Interviewer: The target is an anti-sigma factor antagonist from Eubacteriales: MLDINMKENGKELTVELKGELNVGTSPELEQALKGKLEEVDKLIFDLSGLEYISSAGLRVLLFSHQTVSKNGTMIIRNLTDEVKDIFEVTGFSDAMNIE

The starting nanobody, numbered sequentially along its chain, is: QVQLVESGGGLVQAGGSLRLSCAASGRTLSDYNVGWFRQAPGKEREIVGAIKGDSGATYYADSVRGRVTISRDYAQNTVYLQMNSLKPEDTAVYYCAAVLIGFGGNLLGDDGDLYWGQGTQVTVSS

A model of the two together, with the target as the first chain:
Amino acid sequence: MLDINMKENGKELTVELKGELNVGTSPELEQALKGKLEEVDKLIFDLSGLEYISSAGLRVLLFSHQTVSKNGTMIIRNLTDEVKDIFEVTGFSDAMNIE
Amino acid sequence: QVQLVESGGGLVQAGGSLRLSCAASGRTLSDYNVGWFRQAPGKEREIVGAIKGDSGATYYADSVRGRVTISRDYAQNTVYLQMNSLKPEDTAVYYCAAVLIGFGGNLLGDDGDLYWGQGTQVTVSS
């Protein structure tokens, strides 16, 4: 299961994820982000509740980064230990702005 | 630069096991994150899993999780992919790839600082 909570504050979008971001749940995040990334200056993923991410989930985050980086910045916050390990092993942490 | 050579492929019956090797020369693999990928005919290349060169932390794709293990041998500068409970769907050419730790590339993204081996064929018969 994946719970997605989105908070807008001006041109800043915060996306809180809880649960697992995998092949079954990644489409839900894609749909929730549809049409929202082109207008923001700052996209924040708060992953404090995210316990697992698969390659499908990483591709959604990569697409979001590529889209937002045209006019703004994406930040990833609050990685759990397991997700942090996945980011580092895939090299994803070198590509991302992680706080 | 690093050169990668995969080996250990072959024909195996469903339910069987194989261990693939990714032997490196030129540089020590401890400086690289290493991934295993596979590509079946007519399909896109997909990641199987990865191992971080400095820590040994591992990642596995959902399609193989629980059936594969990635490990390494410092003395032989080699990364292994142990595959168990093989299925006909696992039939593909398997590649290892390396990205230098701290460079601006990653195993899921652009090929900029990514080095590939030539591949080894795995065929799983029913």

Designer: Every structure and binding outcome here is computed, and none is measured.

Interviewer: Tell me if I51V with Y59S compromises binding.

Designer: Yes, predicted binding is compromised, and the mutant has no reliable pose. In CDR2, Ile51 only grazes the target's Val89, while Tyr59 rests against its Ile86, Val89 and Thr90. Serine probably cannot cover that largely nonpolar patch, though the two mutations cannot be judged separately.

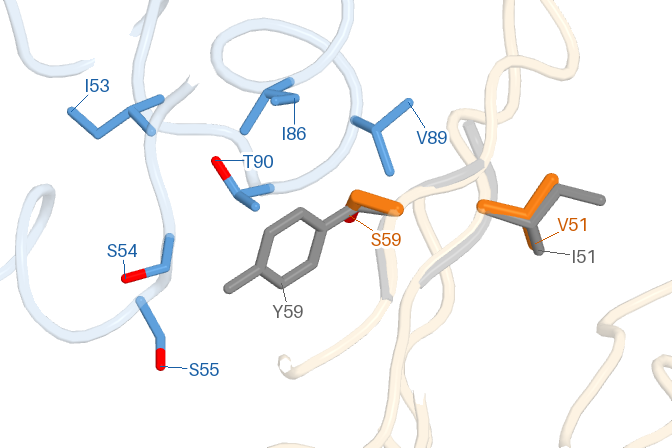
Y59S and I51V overlaid on the earlier pose near target Ile86, Val89 and Thr90, with old side chains gray, new ones orange and target residues blue. Only one of the repeated predictions is pictured each time, with dashes for its possible hydrogen bonds; the text counts only contacts that most of the models share.

Interviewer: Does the G102Y mutant bind better or worse than the starting design?

Designer: Worse; predicted binding drops. Gly102, in CDR3, makes a backbone hydrogen bond to the target's Asp94, and with tyrosine there is no dependable pose. The loop may need glycine's small size or flexibility to present its backbone.

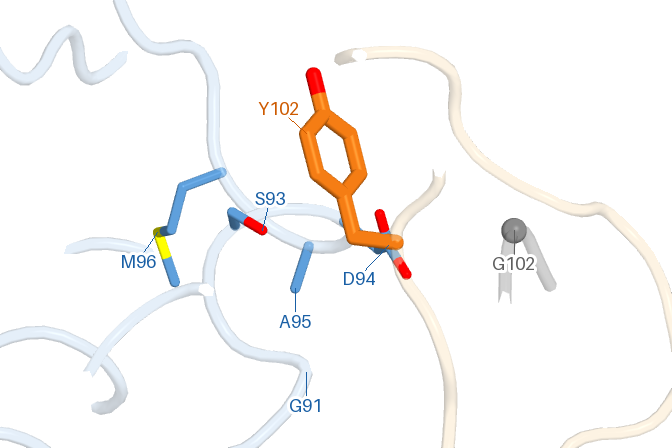
G102Y overlaid on the earlier pose near target Ser93, Asp94 and Ala95.

Interviewer: With A57S and G102Y together, does the binder attach better?

Designer: No, it is predicted to attach less well than the start. Ala57 in CDR2 only brushes the target's Val89, and Gly102, which bonds to target Asp94, is again replaced. The pose is uncertain, as with G102Y alone, so this says little about serine.

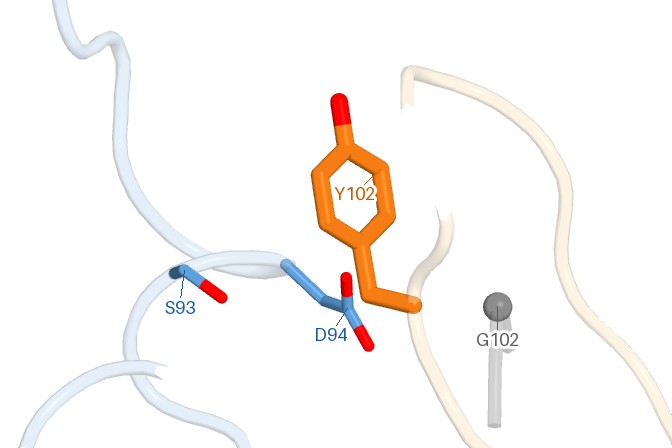
G102Y overlaid on the earlier pose beside target Ser93 and Asp94.

Interviewer: Does N33G sacrifice binding strength?

Designer: Yes, predicted strength is sacrificed. Asn33 in CDR1 lies at the edge of contact with the target's Glu88, Val89 and Gly91, and glycine leaves no trustworthy pose. Such faint contacts hardly explain the loss, though glycine may loosen the loop.

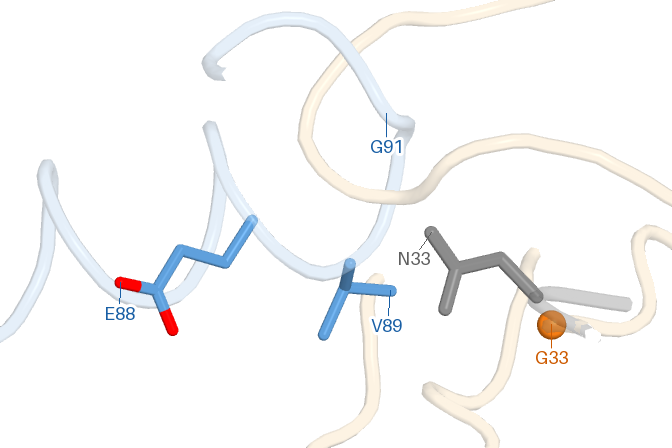
N33G overlaid on the earlier pose near target Glu88, Val89 and Gly91.

Interviewer: Tell me if N33R compromises binding.

Designer: It doesn't; it strengthens predicted binding, and this mutant becomes the current lead. Where asparagine hardly reaches the target, arginine forms a salt bridge with its Asp94, hydrogen bonds to its Glu88 backbone and lies against its Thr90 and Gly91. A long, positive side chain seems to suit this acidic stretch, even though the binder's Lys52 loses its packing on target Val89.

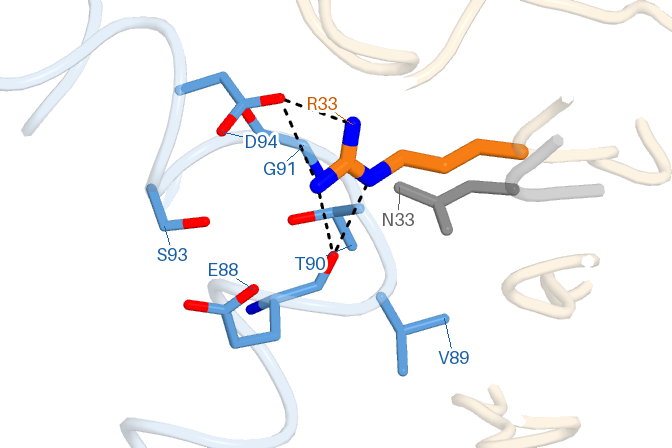
N33R among target Glu88, Thr90, Gly91 and Asp94.

Interviewer: I'm deciding whether to order A50L. Is it better or worse than the current lead?

Designer: Worse; expected binding drops. Ala50 in CDR2 just skims the target's Val89. Leucine reaches target Thr90, but the binder's Leu107 stops packing there. The new contact apparently displaces a more useful one.

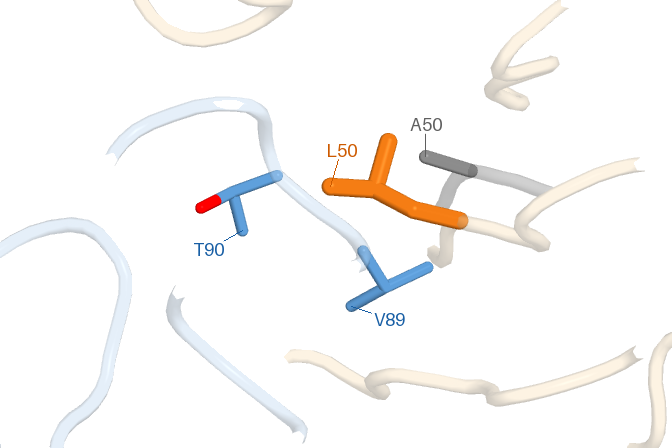
A50L beside target Val89 and Thr90.

Interviewer: After L107T, does the binder attach better?

Designer: No, it is predicted to attach far less well. Leu107 in CDR3 shares a backbone-to-backbone hydrogen bond with the target's Thr90, and threonine gives no reliable pose. Threonine has the same backbone groups, so leucine's side chain may be what holds them in position.

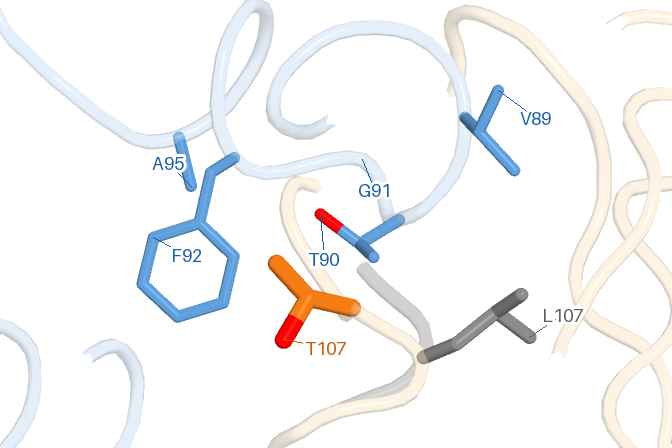
L107T near target Thr90, Gly91 and Phe92.

Interviewer: Does R33T with L107R sacrifice strength?

Designer: Yes, a great deal of predicted strength, and the pose becomes uncertain. Threonine cannot replace Arg33's salt bridge to the target's Asp94, while arginine puts a charge where Leu107 meets target Thr90. Either could be responsible.

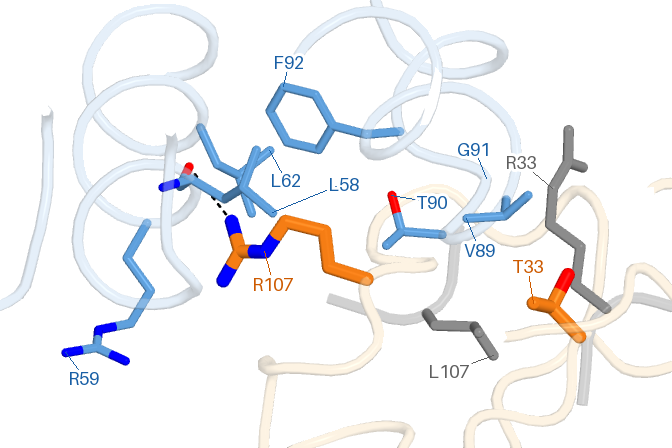
R33T and L107R with target Leu58, Thr90, Gly91 and Phe92.

Interviewer: Tell me if L107A compromises binding.

Designer: Yes, severely in the prediction, with no dependable pose. Alanine is nonpolar like leucine but much shorter. Together with the threonine result, this suggests that the backbone bond to the target's Thr90 needs the support of a sizeable hydrophobic side chain.

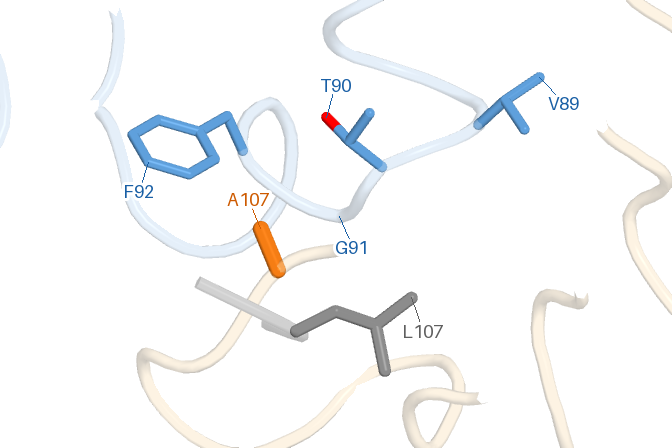
L107A near target Val89, Thr90 and Phe92.

Interviewer: Is A57S on its own better or worse than the current lead?

Designer: Better; predicted binding improves, and A57S joins N33R in the current lead. Serine grazes the target's Val89 just as alanine does. Elsewhere, the binder's Leu108 trades packing on target Thr90 for Phe92, a good partner for leucine. That shift may help, but serine's own contacts do not explain the gain.

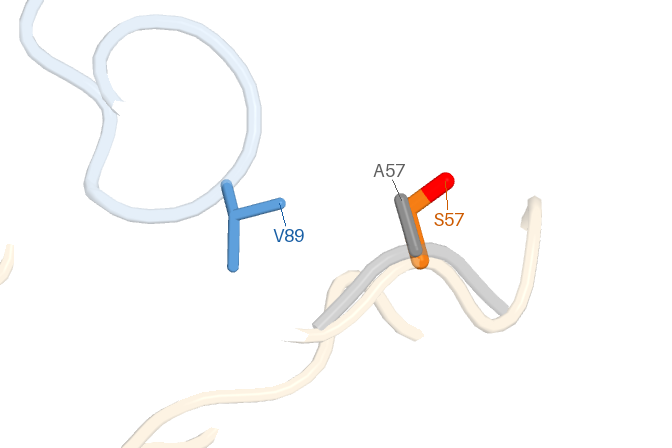
A57S beside target Val89.

Interviewer: With G104F and N106P, does the binder attach better?

Designer: No, it is predicted to attach far less well, without a reliable pose. In CDR3, Gly104 skims the target's Asp94 and Ala95, and Asn106 rests on its Gly91, Phe92 and Ala95. Phenylalanine adds bulk and proline restricts the backbone, so either might distort the loop.

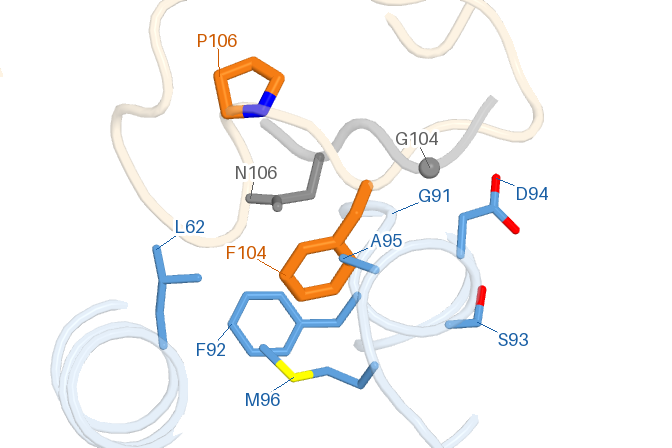
G104F and N106P overlaid on the earlier pose near target Gly91, Phe92, Asp94 and Ala95.

Interviewer: Does F103L sacrifice strength?

Designer: Yes, predicted strength falls. At this CDR3 position, both phenylalanine and leucine make only glancing contact with the target's Asp94, so the contacts offer no explanation. The ring may help shape the loop itself.

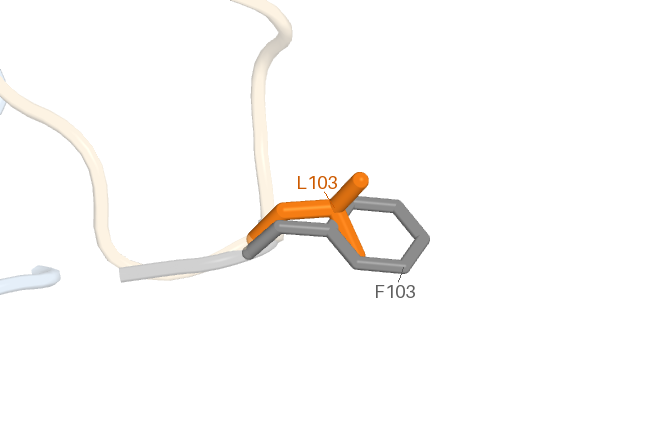
F103L, with no target residue close enough to be drawn.

Interviewer: Tell me if Y59P with G104I compromises binding.

Designer: Yes, predicted binding is heavily compromised, and no convincing pose remains. Proline removes the ring covering the target's Ile86, Val89 and Thr90, while isoleucine adds a branched side chain near its Asp94 and Ala95. The blame cannot be assigned to just one.

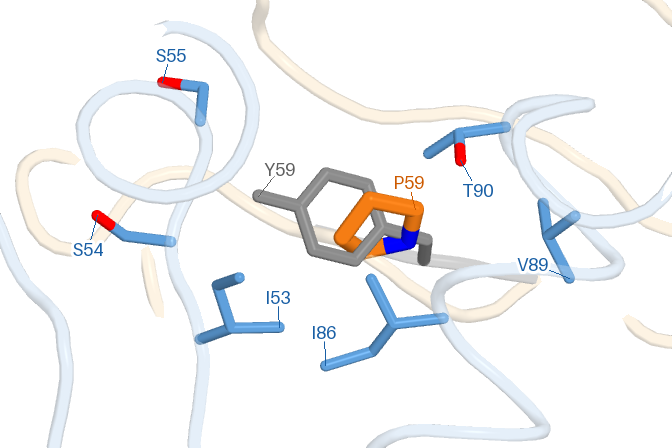
Y59P overlaid on the earlier pose near target Ile86, Val89 and Thr90.

Interviewer: Is G104F alone better or worse than the current lead?

Designer: Far worse; predicted binding drops sharply and the pose is uncertain. This mutation is therefore damaging even without N106P. Gly104 has little contact with the target's Asp94 and Ala95, so its value probably lies in allowing a close fit or a tight turn.

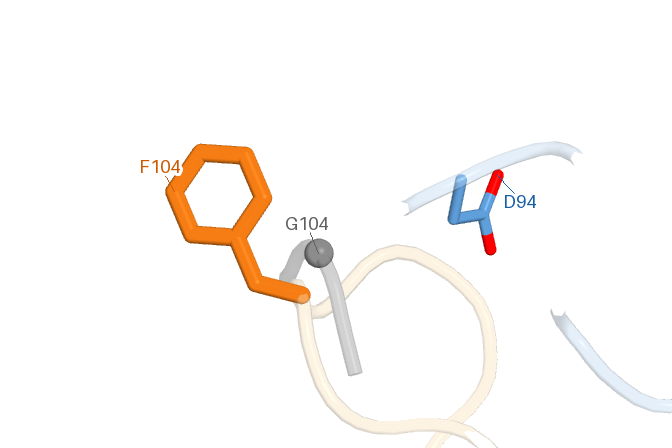
G104F beside target Asp94.

Interviewer: After Y59F with G109E, does the binder attach better?

Designer: Yes, it is predicted to attach better, and both mutations enter the current lead. Phe59 keeps tyrosine's packing on the target's Ile86, Val89 and Thr90 and adds Ser55. In CDR3, Gly109 only brushes target Leu62, whereas glutamate lies against it and hydrogen bonds to target Gln66. The binder's Arg33 also gains a salt bridge to target Glu88, while its Asp62 loses packing on target Tyr52. This mutant alone cannot show which mutation helps.

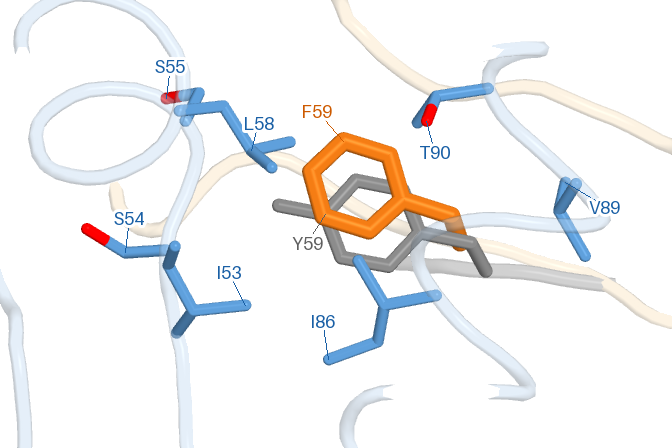
Y59F among target Ser55, Ile86, Val89 and Thr90.

Interviewer: Does T58H sacrifice strength?

Designer: Yes, predicted strength falls a long way. Threonine and histidine at this CDR2 position both just skim the target's Val89, but distant contacts change. Arg33 gains packing on target Thr90 yet loses a hydrogen bond to target Ser93. Gly102 loses its bond to target Asp94, and Asn106 comes off target Phe92. The larger ring may shift how the whole binder sits.

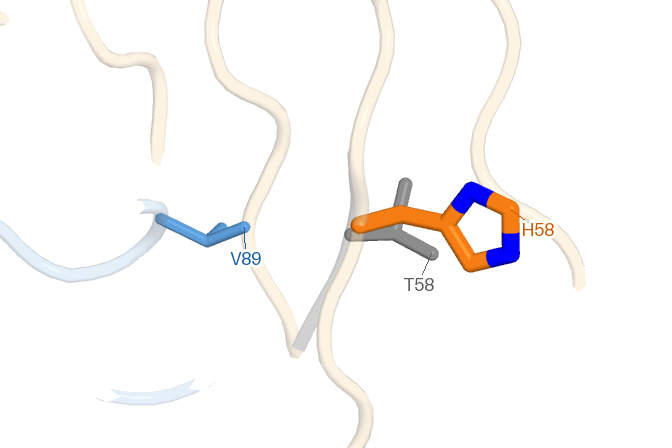
T58H beside target Val89.

Interviewer: Tell me if the reversion E109G compromises binding.

Designer: No, predicted binding is about the same, and the current lead keeps Glu109. Glycine gives up the packing on the target's Leu62 and the bond to its Gln66 at no clear cost. That points to Y59F as the source of the earlier gain, perhaps because a ring without a hydroxyl better suits its largely nonpolar patch.

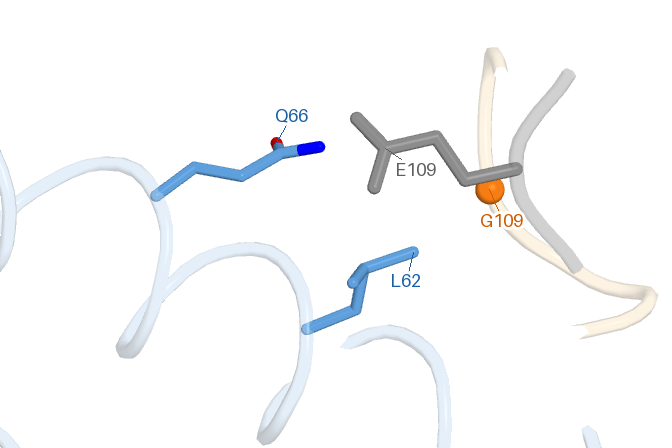
E109G near target Leu62 and Gln66.

Interviewer: Should I order E109I? Is it better or worse than the current lead?

Designer: Far worse; expected binding drops steeply. Isoleucine leaves the target's Leu62 and Gln66 to pack on its Leu58, Arg59 and Phe92, with a backbone hydrogen bond to Arg59. The binder's Arg33, Phe59 and Asp62 also find new contacts. However, Arg33 loses its salt bridge to target Glu88 and its bond to target Ser93, and Asn106 leaves target Gly91. Since glycine is tolerated, the likely problem is isoleucine drawing the binder into a poorer pose.

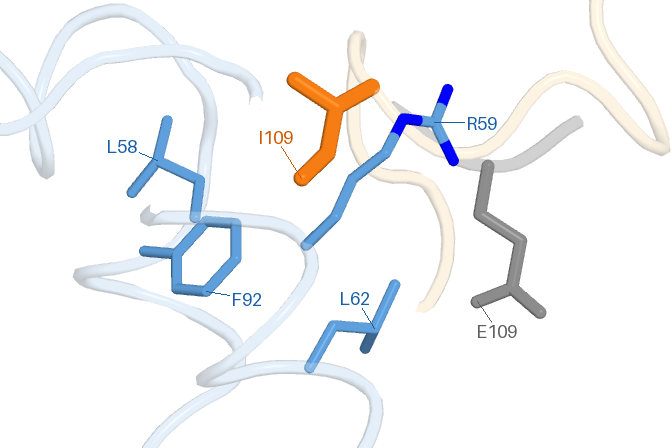
E109I with the old binder overlaid on the new pose, near target Leu58, Arg59, Leu62 and Phe92.

Interviewer: With G102Y and F103L, does the binder attach better?

Designer: No, it is predicted to attach far less well. Neither new residue keeps steady contact with the target, so the backbone bond to its Asp94 disappears. Asn106 comes off target Phe92 and Ala95, and Arg33 trades target Ser93 for the Val89 backbone and Thr90. Each mutation also hurts alone in an earlier design, which suggests that this stretch of CDR3 needs its original shape.

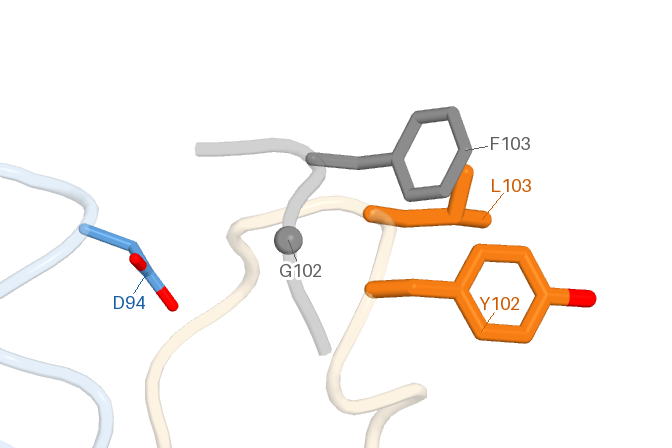
G102Y and F103L near target Asp94.

Interviewer: Which design is best overall?

Designer: The one carrying N33R, A57S, Y59F and G109E. It is predicted to bind far better than the start, with moderate confidence in the modelled interface. Its sequence is: QVQLVESGGGLVQAGGSLRLSCAASGRTLSDYRVGWFRQAPGKEREIVGAIKGDSGSTFYADSVRGRVTISRDYAQNTVYLQMNSLKPEDTAVYYCAAVLIGFGGNLLEDDGDLYWGQGTQVTVSS

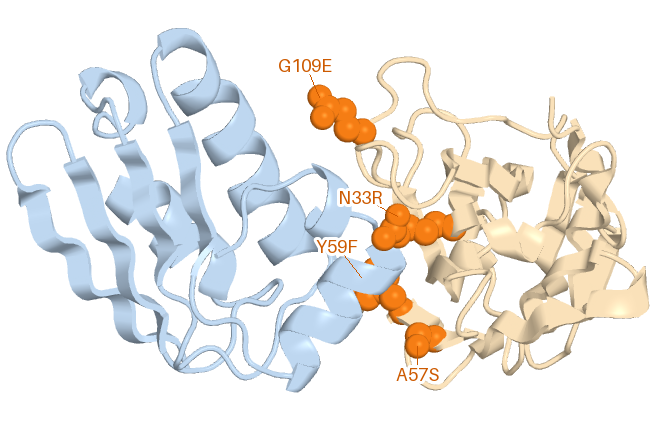
The whole final complex, with the target pale blue, the binder pale orange and side chains that differ from the start as orange spheres.

Interviewer: What does this target want from a binder?

Designer: The predictions favor a grip centred on the target's Ile86 to Ala95. Its acidic Glu88 and Asp94 suit a long, positive arginine at binder position 33, with the binder's Lys52 also pairing with Glu88. Its Ile86, Val89 and Thr90 suit an aromatic ring at 59, preferably phenylalanine. In CDR3, the predictions favor leucine at 107 for the backbone bond to target Thr90, glycines at 102 and 104, and phenylalanine at 103. Serine is preferred to alanine at 57, and either glycine or glutamate serves at 109.

The binder's Asn106 and Leu108 cover target Phe92, and its framework Asp62 and Arg65 bond to target Tyr52, though none of these is mutated alone. The predictions argue against bulk at the CDR3 glycines, shorter side chains at 107, and leucine at 50, histidine at 58 or isoleucine at 109, whose new contacts come at the expense of established ones.